The surface we are looking at belongs to a DUF5069 domain-containing protein from a Vulcanimicrobiota bacterium. Several helices and their neighboring loops meet there, presenting prolines, tryptophans and a glycine-serine pair among charged side chains. Covering this patch was a three-helix minibinder of 75 residues.

The target sequence: MDLTKNAPRSPKDKHAGLVSLKRTIDKAKAHNEGHLGEYDYDCPHDKPLFEFLGTDGGTFARKVKELDTDGAIAGWVQSESLSKKSPADIEAFNAERMRWHPEPGTGSEKYFKDLRDKVAPGRSEIVTWFDLLDLDEGRTVPQATKLD

The starting binder: RRERLLRRLRRAYERAKDDFKELARRLNNRAYLRAIDAFVEDVIEQLREDGEELDEEDIDEVVSFFFQFFGPFLF

Here is the predicted structure of the unmutated complex.
Amino acid sequence: MDLTKNAPRSPKDKHAGLVSLKRTIDKAKAHNEGHLGEYDYDCPHDKPLFEFLGTDGGTFARKVKELDTDGAIAGWVQSESLSKKSPADIEAFNAERMRWHPEPGTGSEKYFKDLRDKVAPGRSEIVTWFDLLDLDEGRTVPQATKLD
Amino acid sequence: RRERLLRRLRRAYERAKDDFKELARRLNNRAYLRAIDAFVEDVIEQLREDGEELDEEDIDEVVSFFFQFFGPFLF
Repeated sequence: MDLTKNAPRSPKDKHAGLVSLKRTIDKAKAHNEGHLGEYDYDCPHDKPLFEFLGTDGGTFARKVKELDTDGAIAGWVQSESLSKKSPADIEAFNAERMRWHPEPGTGSEKYFKDLRDKVAPGRSEIVTWFDLLDLDEGRTVPQATKLD
Repeated sequence: RRERLLRRLRRAYERAKDDFKELARRLNNRAYLRAIDAFVEDVIEQLREDGEELDEEDIDEVVSFFFQFFGPFLF
């Protein structure tokens, strides 16, 4: 995976029922190959996934190198971690990650709004980090209804 | 005035950049963003203690300055 030339997959993409996993696989591959570019592996974005799985960035990268394919990696994740989780635990993880937004009244919120307005002028309804990442990386984010 | 502010911000960045690389390796998304916010607030407080008069535009510039360097580690 060459992240100097391509974006990693969307943080919203599900693999083994989990958001973020496909993206972090791409970053792990780029890390293993020395092609991260401006992306970072085992960064603050990756930490909630590793915490949920009960693993760490070093172990995950070694397993991605060993197993290589999305299917084999999903098998490892399912057998070693998700077998210990309920479907409700997985849904709660996904929902929390999908709703991650800056805290109101903070510099983080200003940073978010400045990036959003630069990347996608006129999309002031976008309020989550995952949606902003998709816009910044050239993916379509449909205008949402107010019903979440 | 603006050039003097930017020189002080660059010095603060250079002193903190290795610490924030380490924080990005240890902290999750929420804790990391809070650490940046706390650092920016500390810089603003130090500037005011040193006699700087910071209007809203100056505050916005301080925030933007540090987040442009520390924010990308988030991803």

All structures and binding effects here were predicted by a model, and none is an experimental finding. Each variant was built on, and compared with, the best design so far, which we will call the parent sequence. Residues belong to the binder unless assigned to the target.

## Variant 1: N29D

The predicted outcome of N29D was a gain in binding. In helix 2, Asn29 had made a backbone hydrogen bond with target Pro44 and rested against target Trp100. Aspartate kept both, added packing against the target's Pro44 and Pro48, and formed a salt bridge with its Arg97. A negative charge on a side chain of nearly the same shape probably suited that arginine. The terminal Phe75 also gained contacts, and N29D was carried forward.

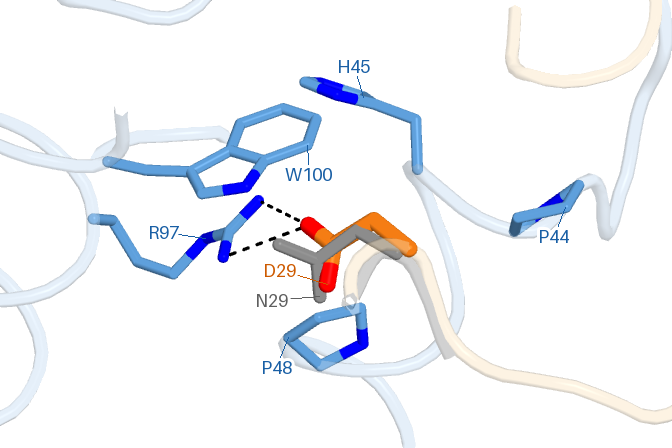
N29D, with the old side chain in gray, the new one in orange, and target Pro44, His45, Pro48, Arg97 and Trp100 in blue. Only one of the repeated predictions is pictured each time, with dashes for its possible hydrogen bonds; the text counts only contacts that most of the models share.

## Variant 2: D60W

The modeled complex suggested that D60W loosened binding relative to the parent sequence. Asp60 in helix 3 had lain against target Lys110, and tryptophan did the same, while Phe75 lost touch with target His45 and Trp100. An acid may be the better neighbor for that lysine, and Asp60 stayed.

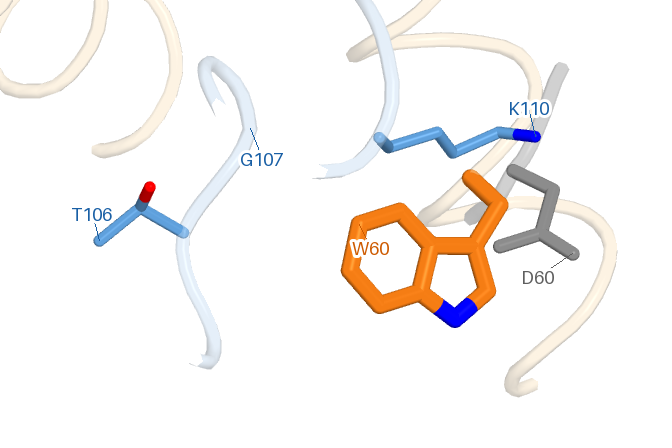
D60W beside target Thr106, Gly107 and Lys110.

## Variant 3: D29E+P72A

Introduced into the binder, D29E+P72A gave a severely compromised predicted affinity. Glu29 kept the salt bridge to target Arg97 but lost the backbone hydrogen bond with target Pro44, perhaps because its extra methylene displaced the main chain. Position 72, in helix 3, only grazed the target with either residue. The two effects could not be separated, and neither change was kept.

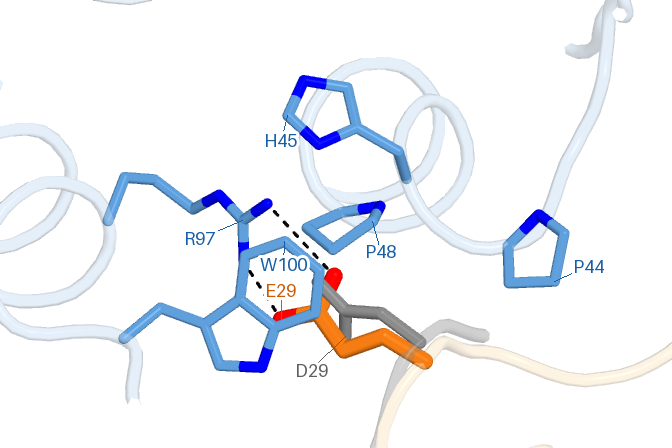
D29E among target Pro44, His45, Pro48, Arg97 and Trp100.

## Variant 4: A24L+F73Q

The A24L+F73Q variant was predicted to bind far less tightly than the parent sequence. Ala24 in helix 1 had sat against target Pro44, whereas leucine found no lasting contact, possibly for lack of room. Position 73 in helix 3 remained peripheral, but neighboring Leu74 lost its backbone hydrogen bond with target His45. Either change could have been responsible, and both were dropped.

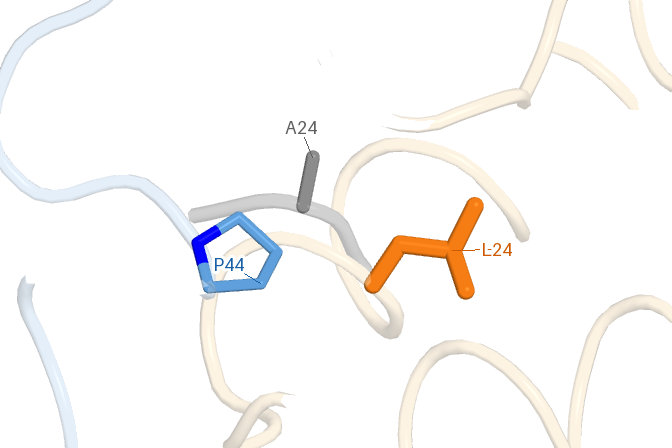
A24L next to target Pro44.

## Variant 5: F67N

F67N resulted in a large loss of computed binding. From helix 3, the phenylalanine ring had covered target Gly107, Ser108 and Tyr111. Asparagine reached only the tyrosine, and Asp37 lost its hydrogen bond to the backbone of target Gly107. A small polar amide apparently could not replace a broad nonpolar face, so Phe67 remained.

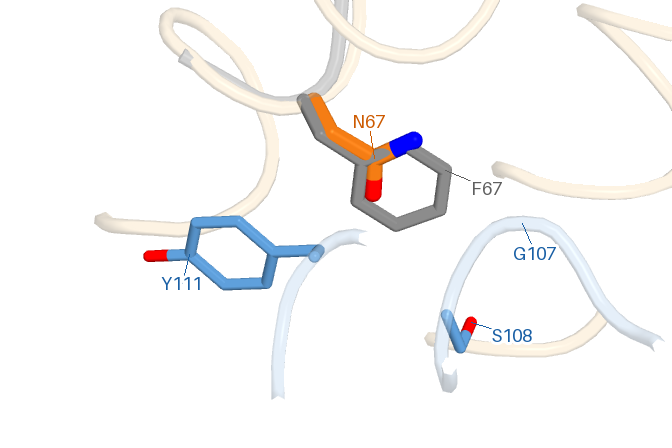
F67N facing target Gly107, Ser108 and Tyr111.

## Variant 6: N28Y+D29E

According to the model, N28Y+D29E loosened binding greatly. In the loop before helix 2, Tyr28 kept contact with target Lys47 and traded target Pro48 for a hydrogen bond to target Glu51. Glu29 again lacked the backbone bond with target Pro44, and Asp37 lost its bonds to target Ser108. The pair was discarded, adding to the suspicion that glutamate was too long for position 29.

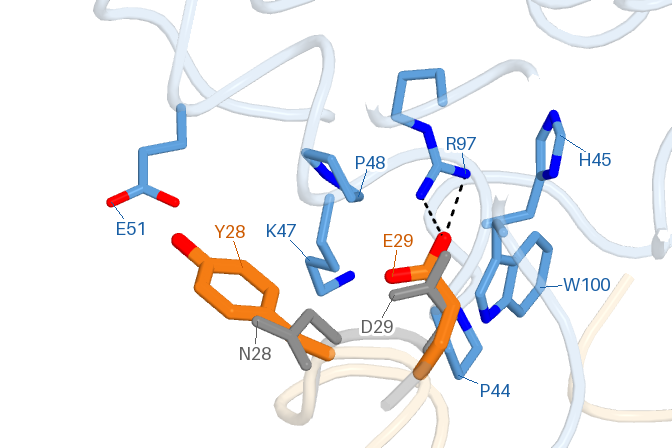
N28Y+D29E with target Pro44, Lys47, Pro48, Glu51 and Arg97.

## Variant 7: A16G+R25Q+D37E

With A16G+R25Q+D37E, the expected affinity was compromised. In helix 1, position 16 had no stable contact, and Gln25 preserved the bond from its backbone to target Lys47. In helix 2, Glu37 kept the hydrogen bonds to target Gly107 and Ser108, but Leu33 came off target Trp129. The longer acid may have nudged helix 2, or glycine may have destabilized helix 1. The parent sequence stood.

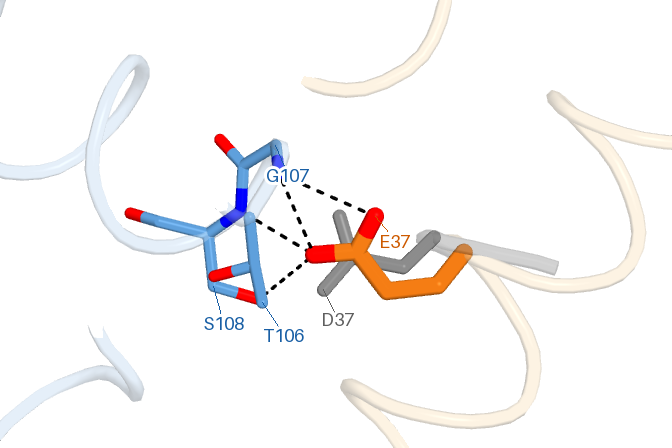
D37E near target Thr106, Gly107 and Ser108.

## Variant 8: D42G+D55S+F73E

The D42G+D55S+F73E variant bound more tightly than the parent sequence in the model. Positions 42, in helix 2, and 55, in the following loop, had no persistent target contact before or after. Phe73 had only brushed the target, and glutamate put a like charge near target Asp40, which is normally unfavorable. These local contacts did not explain the gain. Elsewhere, Asn28 acquired a hydrogen bond to target Glu51, and Asp29 and Asp37 added packing. All three changes were carried forward.

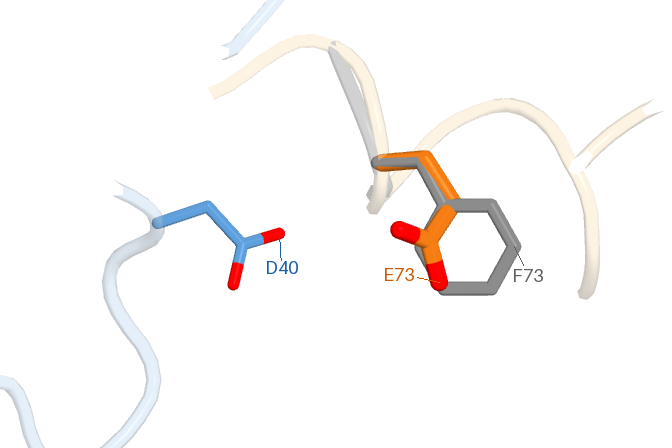
F73E close to target Asp40.

## Variant 9: D37E+Q68A+E73W

The predicted result of D37E+Q68A+E73W was a loss of binding. Trp73 removed the like charge near target Asp40 but made only glancing contacts, and position 68 in helix 3 stayed out of the interface. Glu37 added a hydrogen bond to target Thr106, yet Leu33 again left target Trp129. An extra hydrogen bond thus did not guarantee a better design, and nothing was retained.

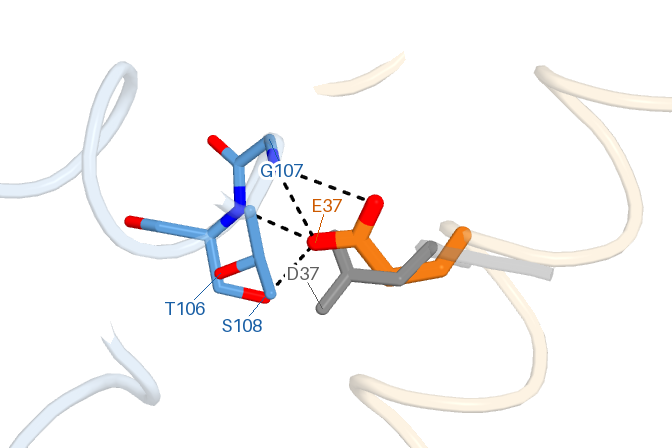
D37E alongside target Thr106, Gly107 and Ser108.

## Variant 10: E52V

The modeled complex suggested that E52V left binding essentially unchanged. Neither glutamate nor valine at this loop position engaged the target, which probably explains why removing the charge mattered so little. The parent sequence kept Glu52.

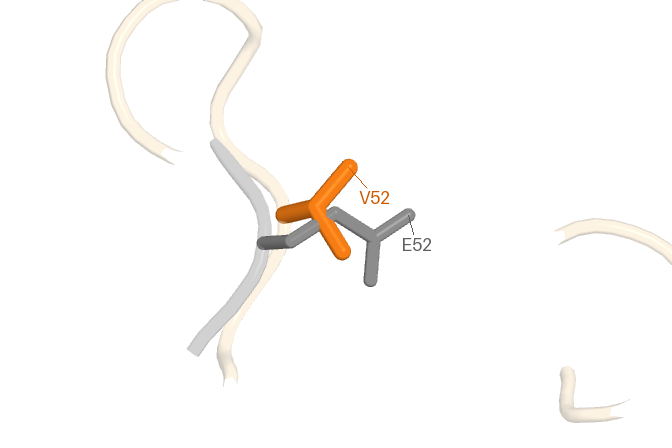
E52V, with no target residue near enough to be drawn.

## Variant 11: Y32F+D37E+V63I

Introduced together, Y32F+D37E+V63I sharply reduced the predicted affinity. Tyr32 in helix 2 had touched target Pro44, Asp37 had bonded to target Gly107 and Ser108, and Val63 in helix 3 had rested on target Gly107 and Lys110. The binder now shifted, and none of the replacements held a stable contact. Each change looked conservative, but together they apparently spoiled a close fit, and they were set aside.

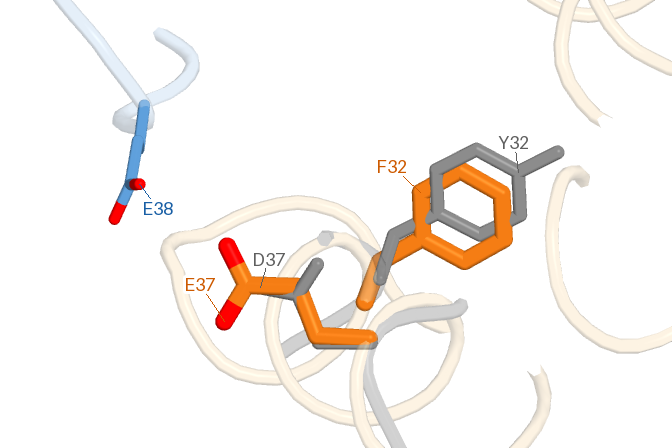
Y32F and D37E with target Glu38, the old binder superimposed on the new pose.

## Variant 12: R30N+D60E+F67I

The R30N+D60E+F67I variant was expected to bind far less tightly than the parent sequence. Arg30 in helix 2 had formed a salt bridge with target Glu96, while Asp60 and Phe67 had met target Lys110 and Tyr111, respectively. The variant could not be placed reliably, so its contacts were unknown, and it was dropped. Given F67N, losing the aromatic ring was a plausible contributor.

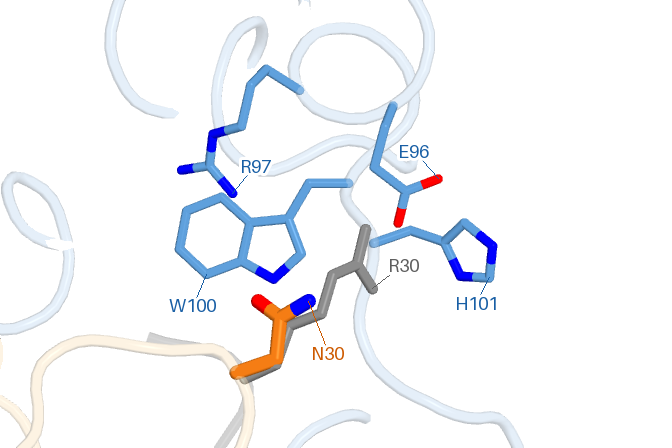
R30N, overlaid on the earlier pose, with target Glu96, Arg97, Trp100 and His101.

## Variant 13: R25Q+D37E

The outcome of R25Q+D37E was a large loss of predicted binding. Gln25 kept its backbone bond to target Lys47. Glu37 gained a hydrogen bond to target Thr106 but gave up the one to target Gly107, and Asn28 lost target Lys47 and Glu51. The pair was rejected. Since it fared poorly without A16G, that glycine was not needed to explain variant 7.

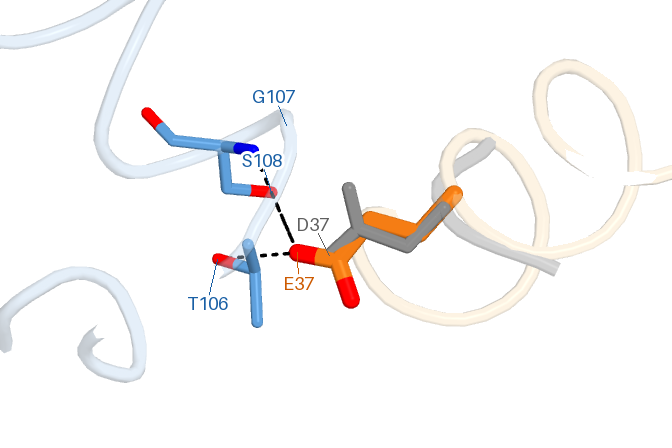
D37E against target Thr106, Gly107 and Ser108.

## Variant 14: D37H

Modeling indicated that D37H loosened binding drastically. Asp37 had hydrogen-bonded to the backbone of target Gly107 and Ser108 and to the serine side chain; with histidine, no trustworthy binding arrangement emerged. Those target residues begin a helix, where exposed backbone NH groups typically welcome a carboxylate. A bulky, mostly neutral ring would probably serve them poorly. Asp37 stayed.

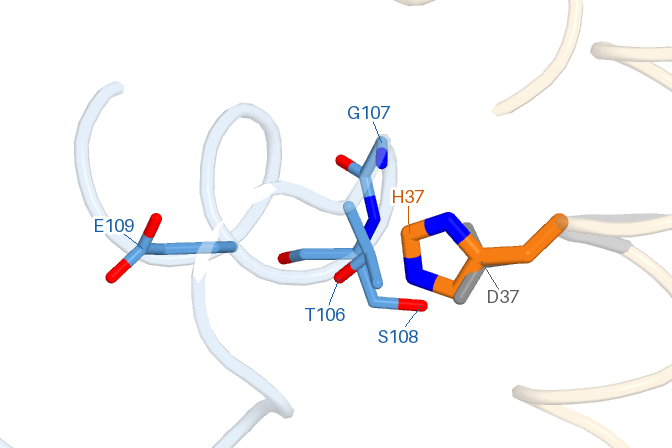
D37H, overlaid on the earlier pose, with target Thr106, Gly107, Ser108 and Glu109.

## Variant 15: D29N+D60E+E73A

Placed in the binder, D29N+D60E+E73A gave a lower computed affinity. Glu60 still lay against target Lys110, and Ala73 removed the like charge near target Asp40. Returning to Asn29 cost the salt bridge with target Arg97 and the packing against target Pro44, His45 and Pro48. That mirrored variant 1, making the reversal a likely contributor, and the parent sequence was retained.

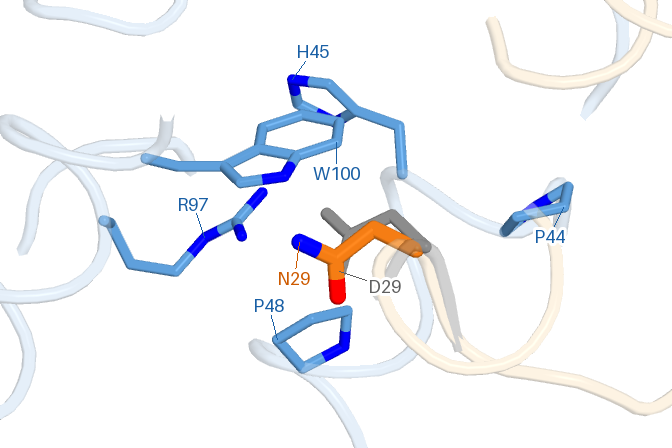
D29N among target Pro44, His45, Pro48, Arg97 and Trp100.

## Variant 16: R30Y+E49R

The complex with the R30Y+E49R variant was predicted to be tighter than with the parent sequence. Arg30 had paired with target Glu96 but also sat near the positive target Arg97. Tyrosine hydrogen-bonded to and lay against both, while keeping contact with target Trp100. Position 49 in helix 2 made no lasting contact either way. Relief of repulsion and better packing at position 30 seemed the likelier explanation, although R30Y was never tested alone. Both changes were carried forward.

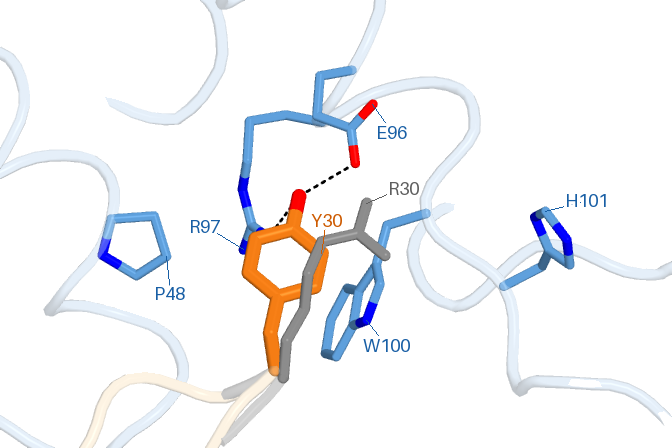
R30Y with target Pro48, Glu96, Arg97, Trp100 and His101.

## Variant 17: F67L+L74I

F67L+L74I led to a large loss of modeled binding. Like asparagine earlier, Leu67 touched target Tyr111 but missed target Gly107 and Ser108, suggesting that hydrophobicity could not substitute for the ring's breadth. At the end of helix 3, Ile74 kept the backbone bond with target His45 but leaned on target Pro44 instead of target Trp129. Both changes may have hurt, and neither was kept.

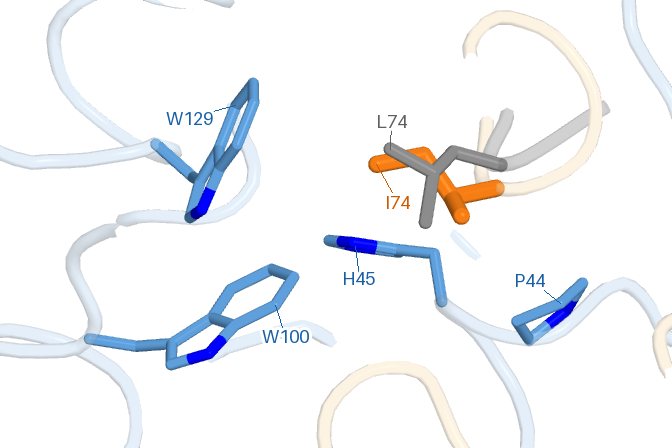
L74I with target Pro44, His45, Trp100 and Trp129.

## The final design and the target's preferences

The best design was variant 16, carrying N29D+R30Y+D42G+E49R+D55S+F73E, and it was predicted to bind far better than the starting binder.

Its sequence: RRERLLRRLRRAYERAKDDFKELARRLNDYAYLRAIDAFVEGVIEQLRRDGEELSEEDIDEVVSFFFQFFGPELF

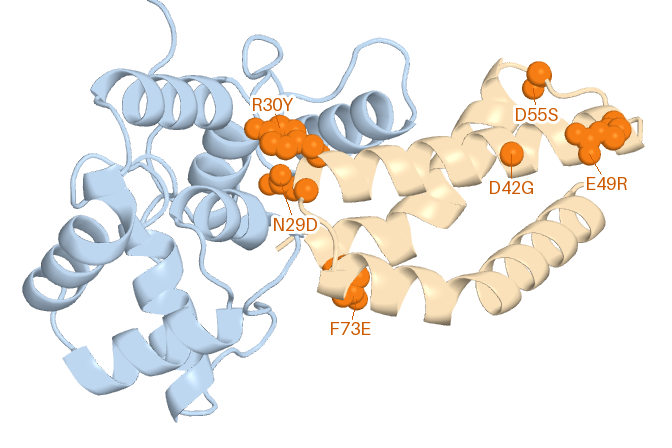
The whole final complex, with the target in pale blue, the binder in pale orange, and side chains that differ from the start as orange spheres.

So what did this target want? The predictions favored two short acids on helix 2: Asp29, reaching target Arg97 while holding a backbone bond to target Pro44, and Asp37, bonding to the start of the target helix at Ser108. At position 30, a neutral aromatic residue able to hydrogen-bond appeared to suit the opposite charges of target Glu96 and Arg97.

They also favored a broad ring at position 67, over target Gly107, Ser108 and Tyr111. The best design kept nonpolar Leu33, Leu74 and Phe75 against the target's tryptophans, Ala24 and Tyr32 against its Pro44, Asn28 bonded to its Glu51, and Asp60 and Val63 by its Lys110, although most of these were never changed alone.

The predictions argued against histidine at 37, tryptophan at 60 and smaller side chains at 67. Lengthening Asp29 or Asp37 to glutamate also accompanied a predicted loss every time, though always alongside other changes. On this surface, the model seemed to care about the length and shape of a side chain as well as its charge.